Engineer: The target is D-aminoacyl-tRNA deacylase from Fungi incertae sedis: MRAVLQRVTQASVEVEGSVVGAINKGVCVLVGITHEDGAKDIEYIVRKVLNLRVFDDEDGSMWKKSVKELNLGVLSGSKPDFHLAMKSAQSKEVYQQFLDKLRADYRPDMVQDGSFGAMMNVKIQNDGPVTIILDSRDSA

The starting minibinder is: GEVRFIIEQTFNFKNGSSDIVAARYRFEEFSDGSLIVTVELIDKDGNKIKARFRLPPKETDKFIDEIFVEFPGSSSPITFTFKLPASLDLFFVR

In silico complex, binder last:
């Protein structure tokens, strides 16, 4: 499972001109799902999203706090995966498991979502920018 | 092709590490499974650079770092390698 994590001052997802999810300060996470992804891949990405320290502390010391430690928003979306054979129904189920785990390990009210399989317009106001690639298969 | 995803980003690169202030990415899927990514970059002076990238149709879940660049009016595609959204390092290979 691969994810792109971006530190944001604001982010939103629009579908057909309507905002379906939005956050202020926090992280925007685009998740790419493969055939081999399961519960341990979900656990890895969720844990990294919530606990990576990419925010400054109150004294301005860099990279001291996580999104979870600061009670900030998480905007999640399914990354386009046109190159893999995983069917939309299977991808949707794995993505829903990812969201459920993310909400269970954090807070449901702090996790905003897009619309799986819809044409999404993702608007991101970068903070930094800070962009991190997470790969659950990168155990080396 | 069918438009599948749009990303619109704004940036504030501190210390002048880049003059880019905005980027727009448009992902179109074609019947052969290929993706065309159109990227529009906007600098601090309002100048626009538009590039068009093709993602490989079969090789991978790799990020947008293996791209062919097509310029309007060019008969020769230019291979362009950049890490998006990983580092926003953009290269124009001409």
């Amino acid at each position: 499972m691969r994810a792109v994590l971006q530190r944001v001052t604001q982010a939103s997802v629009e579908v057909e001109g309507s905002v379906v999810g939005a956050i202020n300060k926090g992280v925007c996470v685009l998740v790419g799902i493969t055939h081999e992804d399961g519960a341990k891949d979900i656990e890895y990405i969720v844990r990294k999203v919530l606990n990576l320290r990419v925010f400054d502390d109150e004294d301005g010391s860099m990279w001291k706090k996580s999104v979870k430690e600061l009670n900030l928003g998480v905007l999640s979306g399914s990354k386009p995966d046109f190159h893999l054979a995983m069917k939309s129904a299977q991808s949707k189920e794995v993505y829903q498991q990812f969201l459920d785990k993310l909400r269970a390990d954090y807070r449901p009210d702090m996790v905003q979502d897009g619309s799986f399989g819809a044409m999404m317009n993702v608007k991101i106001q970068n903070d930094g920018p800070v962009t991190i690639i997470l790969d659950s298969r990168d155990s080396a | 092709g069918e438009v599948r995803f749009i990303i619109e980003q704004t940036f504030n690169f501190k210390n002048g590490s880049s003059d880019i202030v905005a980027a727009r990415y448009r992902f179109e899927e074609f019947s052969d499974g290929s993706l065309i990514v159109t990227v529009e970059l906007i600098d601090k002076d309002g100048n626009k650079i538009k590039a068009r990238f093709r993602l490989p149709p079969k090789e991978t879940d790799k990020f947008i770092d293996e791209i062919f660049v097509e310029f309007p009016g060019s008969s020769s595609p230019i291979t362009f390698t950049f890490k998006l959204p990983a580092s926003l390092d953009l290269f124009f290979v001409r």

Analyst: All structures and outcomes here are computed, so each verdict reflects a predicted interface score and no measured affinity.

Engineer: What does R4→I/T10→I/V69→A do for the binder?

Analyst: It is superior by the score and becomes the baseline. Binder I4 rests on target F82, as the arginine did. Binder I10 keeps its backbone hydrogen bonds to target I124 and N126 and adds packing on Q125, while A69, in the helix, gains target T131 and I133. Isoleucine suits a strand, but the pose shifts and no substitution can be credited alone.

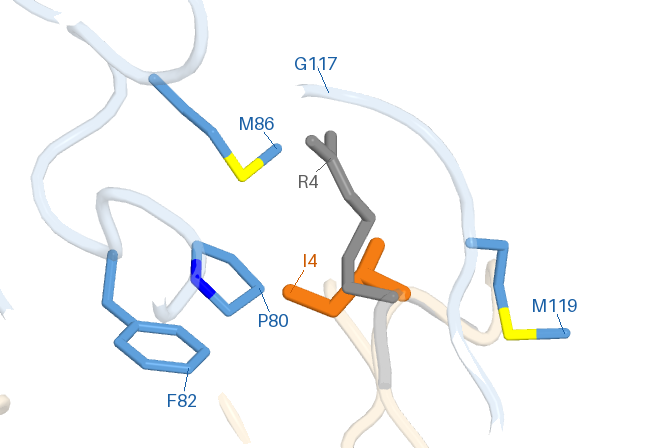
R4→I near target P80, F82 and M119, with the old side chain gray, the new one orange and target residues blue. The close-ups each come from a single predicted structure, whose polar contacts are dashed; some don't hold up in repeat predictions, and the text doesn't count them.

Engineer: How about D61→E/F71→W on that baseline?

Analyst: That is expected to hurt. Binder D61 forms salt bridges with target R2 and K79, and the longer glutamate keeps only K79. In a binder loop, F71 lies against target P129, whereas tryptophan merely grazes T131 in a shifted pose. Either loss could matter.

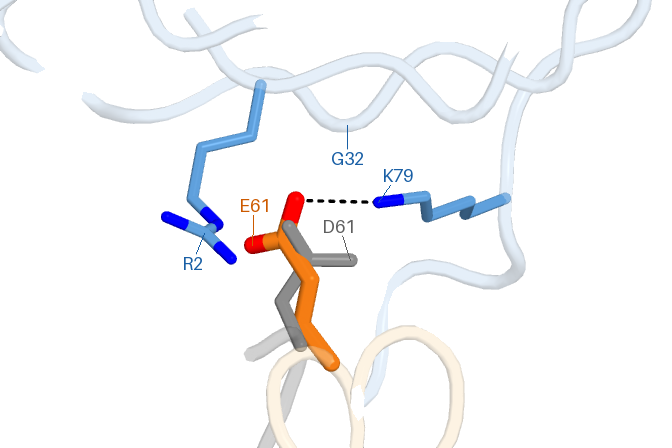
D61→E with target R2, G32 and K79.

Engineer: And V3→F/I7→M/E8→W?

Analyst: It is far inferior by the score. Binder V3 and I7 touch the target only lightly, while E8 hydrogen-bonds to target N121 and packs against K123. The variant cannot be placed reliably, so crowding along this first strand is only a guess.

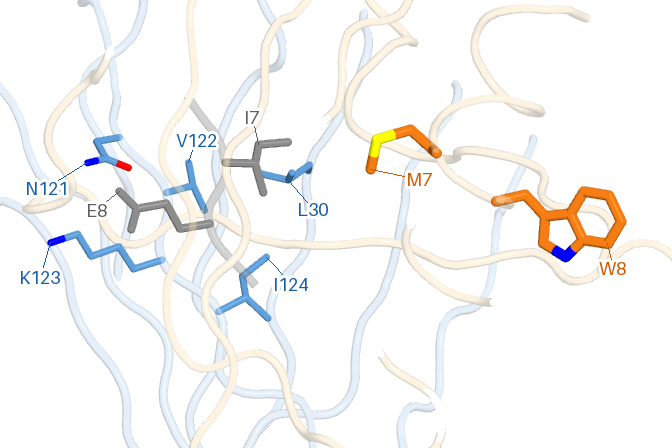
E8→W and I7→M overlaid on the earlier pose, with target L30 and N121 through I124.

Engineer: What comes of V3→I/F68→L?

Analyst: A much weaker binder is expected. In the binder's helix, F68 contacts target V4, Q6, L30 and I124, while binder V3 just brushes target M119. With no dependable pose for the variant, the contacts cannot say which substitution is responsible.

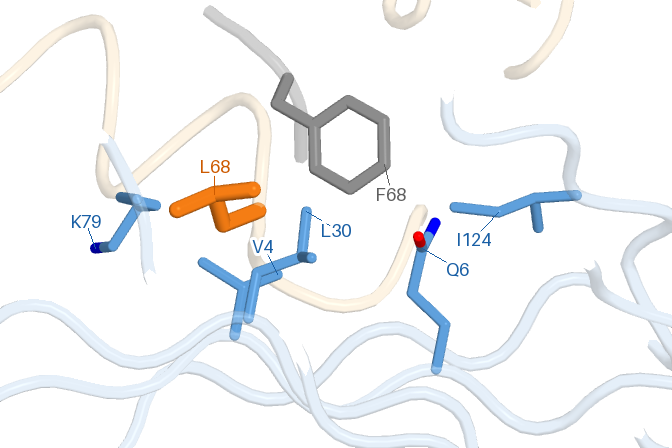
F68→L overlaid on the earlier pose, with target V4, Q6, L30 and I124.

Engineer: What about V3→Y alone?

Analyst: The score is essentially unchanged, and the baseline stays. Tyrosine reaches target F82, A118 and M119 and hydrogen-bonds to the A118 backbone. However, the pose moves, separating binder I4, F5 and I6 from target F82, L30 and M119, respectively. The gains and losses may cancel.

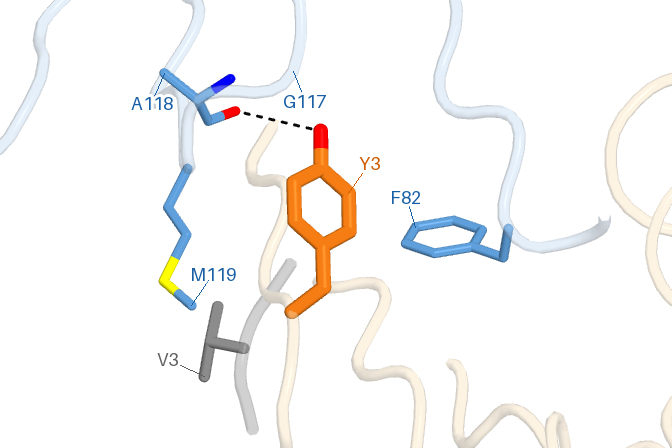
V3→Y with target F82, A118 and M119, the old binder overlaid on the new pose.

Engineer: How does I7→V fare?

Analyst: It is expected to help, and joins the baseline. Valine is one carbon smaller and keeps the branching that favors strands. Both side chains only skim target L30, V122 and I124, so the contacts do not explain the gain.

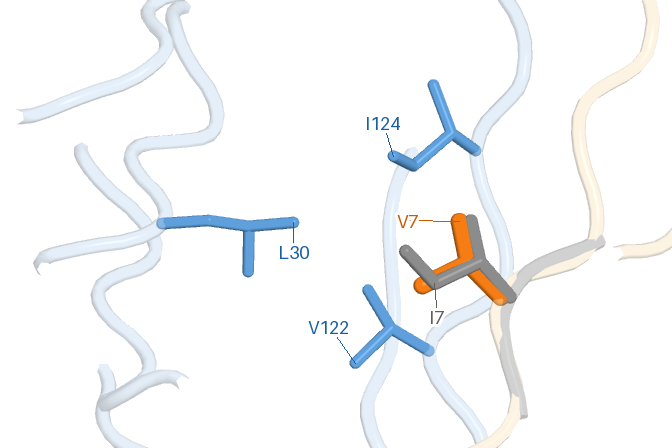
I7→V with target L30, V122 and I124.

Engineer: And Q9→N/L35→R/A69→Q?

Analyst: This is expected to hurt badly. In the baseline, Q9 hydrogen-bonds to target Q6 and N126, L35 meets target F82, and A69 meets target I133. The variant has no trustworthy pose. Shortening the amide or putting polar groups at hydrophobic contacts could each be costly.

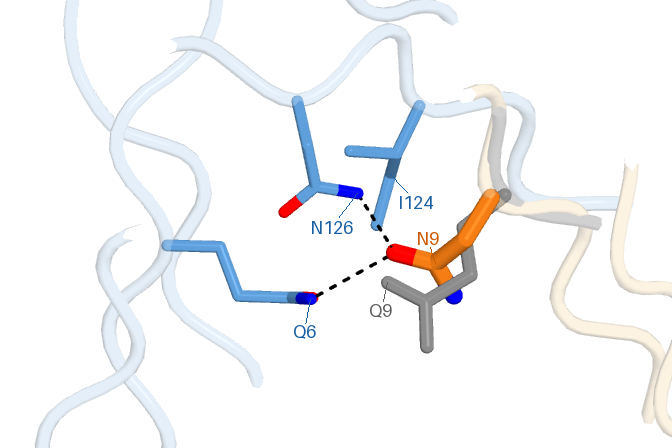
Q9→N with target Q6, I124 and N126.

Engineer: What does N12→T do?

Analyst: It is inferior by the score. Binder N12 hydrogen-bonds to target Q125 and the N126 backbone, while threonine makes only glancing contact. Binder K14 also loses its backbone bond to target G128. The asparagine amide probably helps secure this end of the strand.

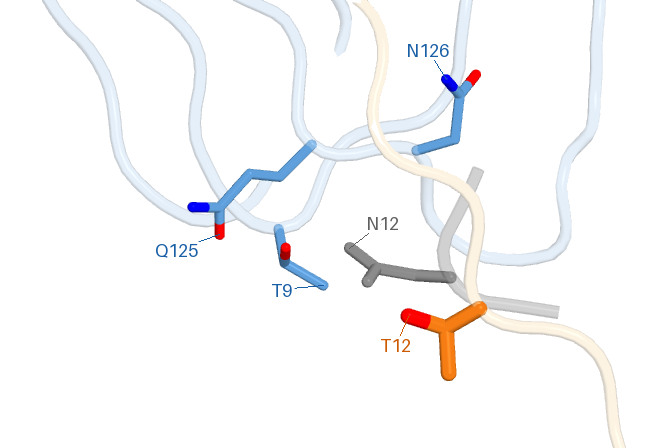
N12→T with target T9, Q125 and N126.

Engineer: How about L35→A/D65→E/E66→L?

Analyst: That is expected to be a far weaker binder. Binder L35 contacts target F82, and binder D65 forms salt bridges with target R2 and K79, while E66 is scarcely involved. Trimming the leucine or moving the carboxylate might upset those contacts, but there is no reliable pose to check.

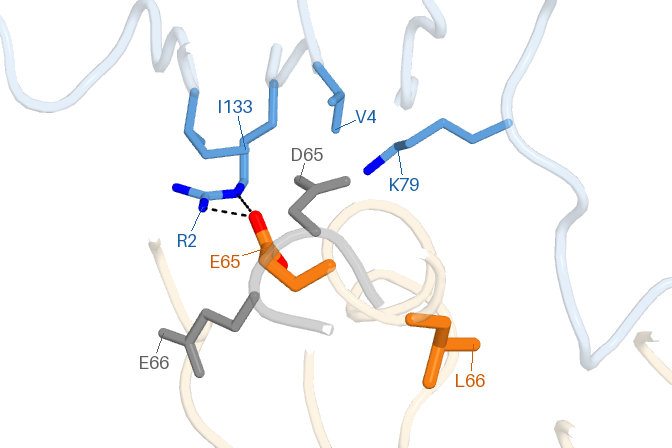
D65→E and E66→L with target R2, V4, K79 and I133.

Engineer: What happens with F5→M/V7→I/F27→K?

Analyst: By the score, it is far inferior. Binder F5 nestles among target L30, K79, P80, M120 and V122, and methionine retains only P80 as the pose shifts. Lysine gives up binder F27's contact with target F82. Losing both rings is a plausible cause, though the trial also undoes the helpful I7→V.

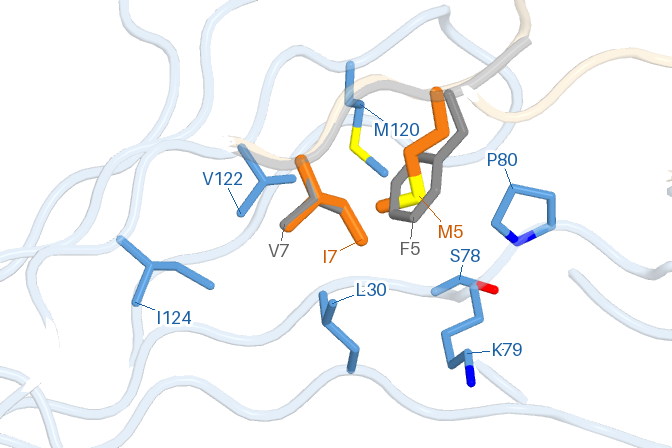
F5→M and V7→I with target L30, K79, P80, M120 and V122.

Engineer: And I6→D/E59→R/E66→N?

Analyst: Predicted binding is much weaker. Binder D6 keeps the backbone bonds to target M120 and V122 but loses isoleucine's packing on M119. Binder R59 gains target F82 and H83, and N66 stays peripheral. Hydrogen bonds from binder E8 and K14 also disappear. Aspartate is a poor strand former, which may contribute.

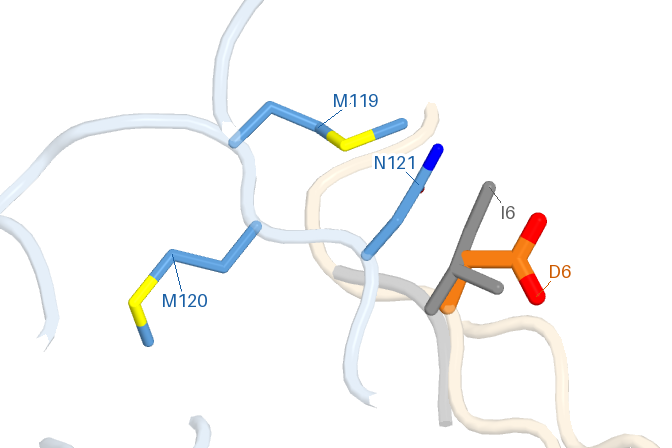
I6→D with target M119, M120 and N121.

Engineer: What is the result of V3→Q/F11→M?

Analyst: It is expected to hurt considerably. Glutamine loosens binder V3's contact with target M119, while binder M11 keeps target P129 and adds N126. The pose shifts, and binder K14, L35 and K62 lose contacts, which may outweigh the local gain.

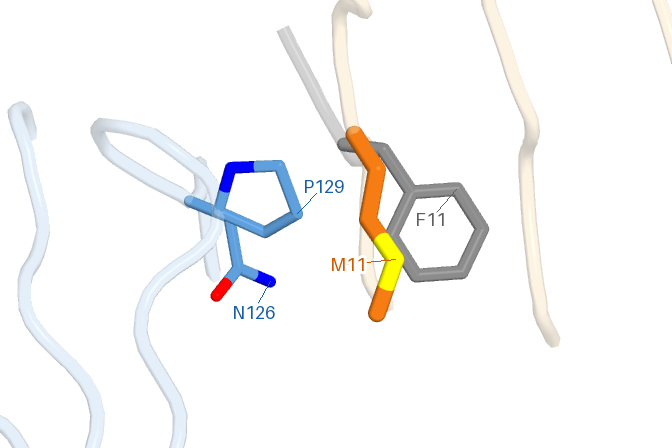
F11→M with target N126 and P129.

Engineer: How does V7→W/A69→F turn out?

Analyst: Far inferior by the score. Binder V7 sits close to target L30, V122 and I124, and binder A69 lies against target I133. Large rings may not fit at these sites, although no credible pose emerges to confirm that.

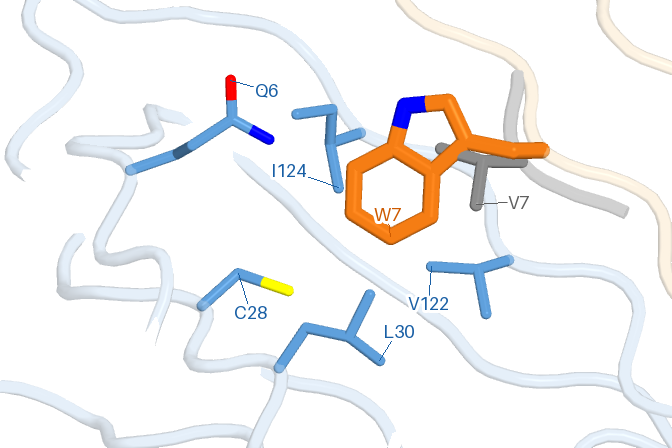
V7→W with target L30, V122 and I124.

Engineer: And I4→L/I64→F?

Analyst: The pair is expected to give a much weaker binder. Binder position 4 trades target F82 for P80. At binder position 64, phenylalanine keeps target F82 and adds L30, K79 and P80. Yet binder Q9, K14 and K62 lose contacts, so the added packing may come at the expense of fit elsewhere.

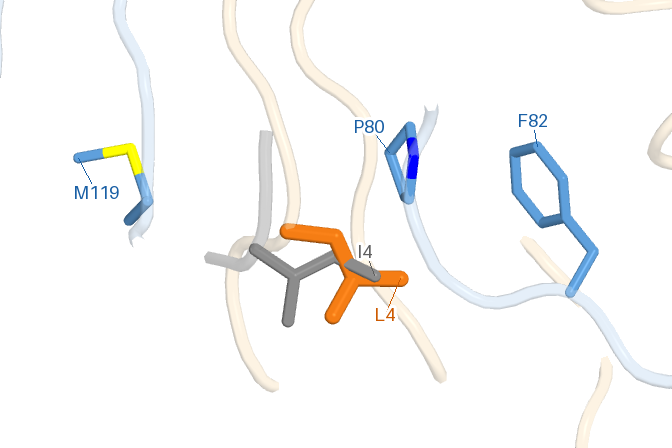
I4→L with target P80, F82 and M119.

Engineer: What about I4→E/F13→W/K14→E?

Analyst: This trial is far inferior by the score. Binder E4 leaves target F82 for M119, while tryptophan preserves the contact with target P129. Binder E14 gains a salt bridge to target R7 but sits near the negative D127. Repulsion there and the lost hydrophobic contact are both possible causes.

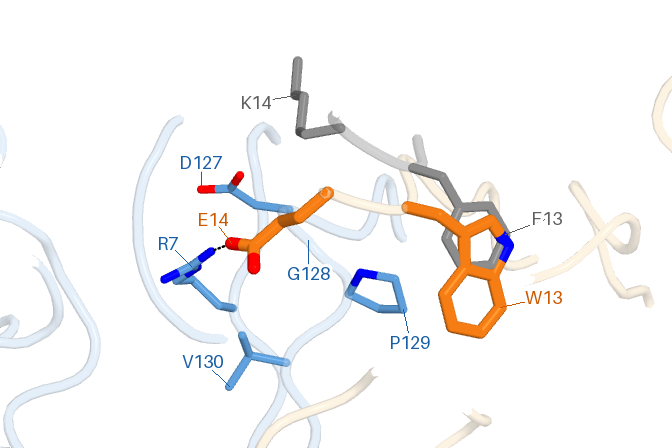
K14→E and F13→W with target R7, D127, G128 and P129.

Engineer: What does E29→F do by itself?

Analyst: It is expected to hurt substantially. Binder E29, on the second strand, has no persistent target contact, and phenylalanine reaches target P80 and F82. But binder L35 loses target F82, and binder K14 loses its backbone bond to target G128. The new ring may displace packing that already works.

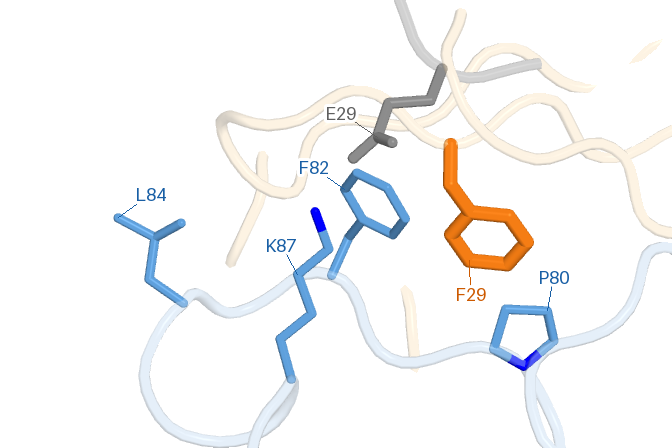
E29→F with target P80, F82 and L84.

Engineer: And I64→V/F68→L?

Analyst: This is expected to be a stronger binder and becomes the baseline. Binder V64 still meets target F82, while L68 exchanges phenylalanine's packing on target V4 for light touches on Q6, L30 and K79. Smaller side chains may let the helix settle better. F68→L fares badly alongside V3→I on an earlier baseline, so its own contribution is unresolved.

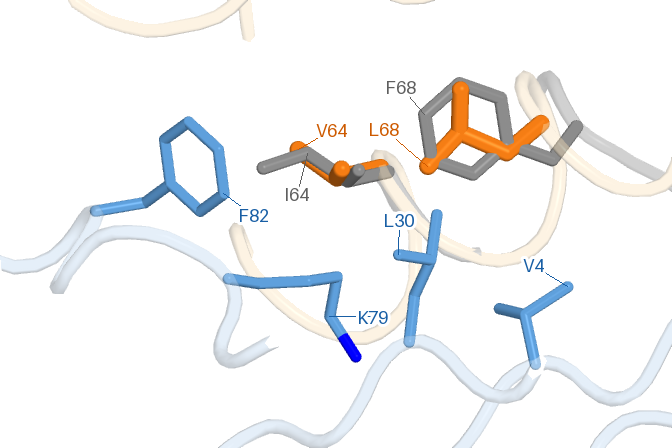
F68→L and I64→V with target V4, L30, K79 and F82.

Engineer: How about Q9→N/V64→E/L84→E?

Analyst: It is far inferior to the new baseline by the score. Binder N9 keeps the hydrogen bonds to target Q6 and N126 but loses glutamine's packing on I124 and N126. Binder E64 loses target F82 as the pose moves, and E84 only grazes target R2 and D135. Charge at a hydrophobic contact may be part of the cost.

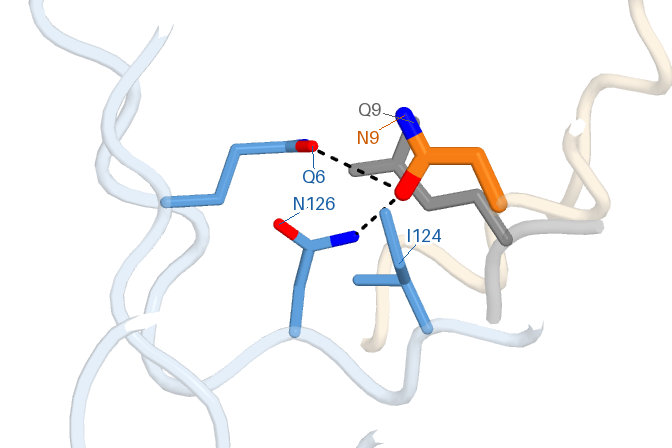
Q9→N with target Q6, I124 and N126.

Engineer: What comes of R26→K/V64→E/F71→T?

Analyst: Much weaker binding is predicted. Binder position 26 has no stable target contact either way. In a shifted pose, binder E64 loses target F82, T71 loses target P129, and D65 loses its salt bridge to target R2. Both trials containing V64→E suggest this site prefers a nonpolar residue, though neither isolates it.

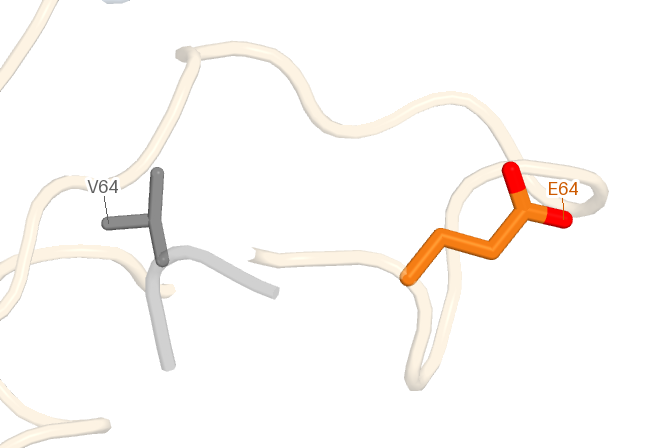
V64→E, with the old binder overlaid on the new pose and no target residue near enough to draw.

Engineer: Which design is best overall?

Analyst: The one carrying R4→I/I7→V/T10→I/I64→V/F68→L/V69→A. It is far superior to the start by the score, with a confidently predicted interface. Its sequence is: GEVIFIVEQIFNFKNGSSDIVAARYRFEEFSDGSLIVTVELIDKDGNKIKARFRLPPKETDKFVDEILAEFPGSSSPITFTFKLPASLDLFFVR

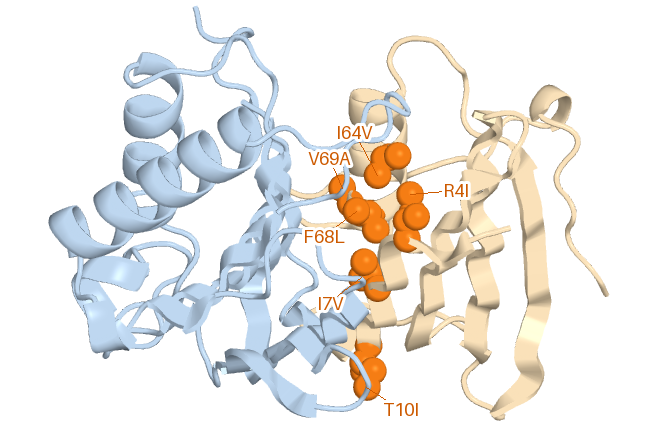
The final complex, with the target pale blue, the binder pale orange and side chains that differ from the start as orange spheres.

Engineer: So what does this target want from a binder?

Analyst: The predictions favor a strand that pairs with the target backbone from M120 to G128, through binder positions 6, 8, 10 and 12, extended by K14. Along it, they favor aromatic F5 against target L30, P80, M120 and V122, hydrophobic I6 on target M119, and a compact valine at 7. Binder E8, Q9 and N12 supply polar side chains for hydrogen bonds.

On either side, the favored design covers target F82 with nonpolar I4, F27, L35 and V64, and target P129 with aromatic F11, F13 and F71. Its helix offers acidic D65 to target R2 and K79, and small A69 to target T131 and I133.

The predictions disfavor threonine at binder position 12 and phenylalanine at 29. Less certainly, since these come in combinations, they disfavor bulky residues at 7 and 69, acids at 4, 6 and 64, and removing the rings at 5 and 27. Extra contacts seem to count for little when they disturb the strand pairing or the packing around target F82.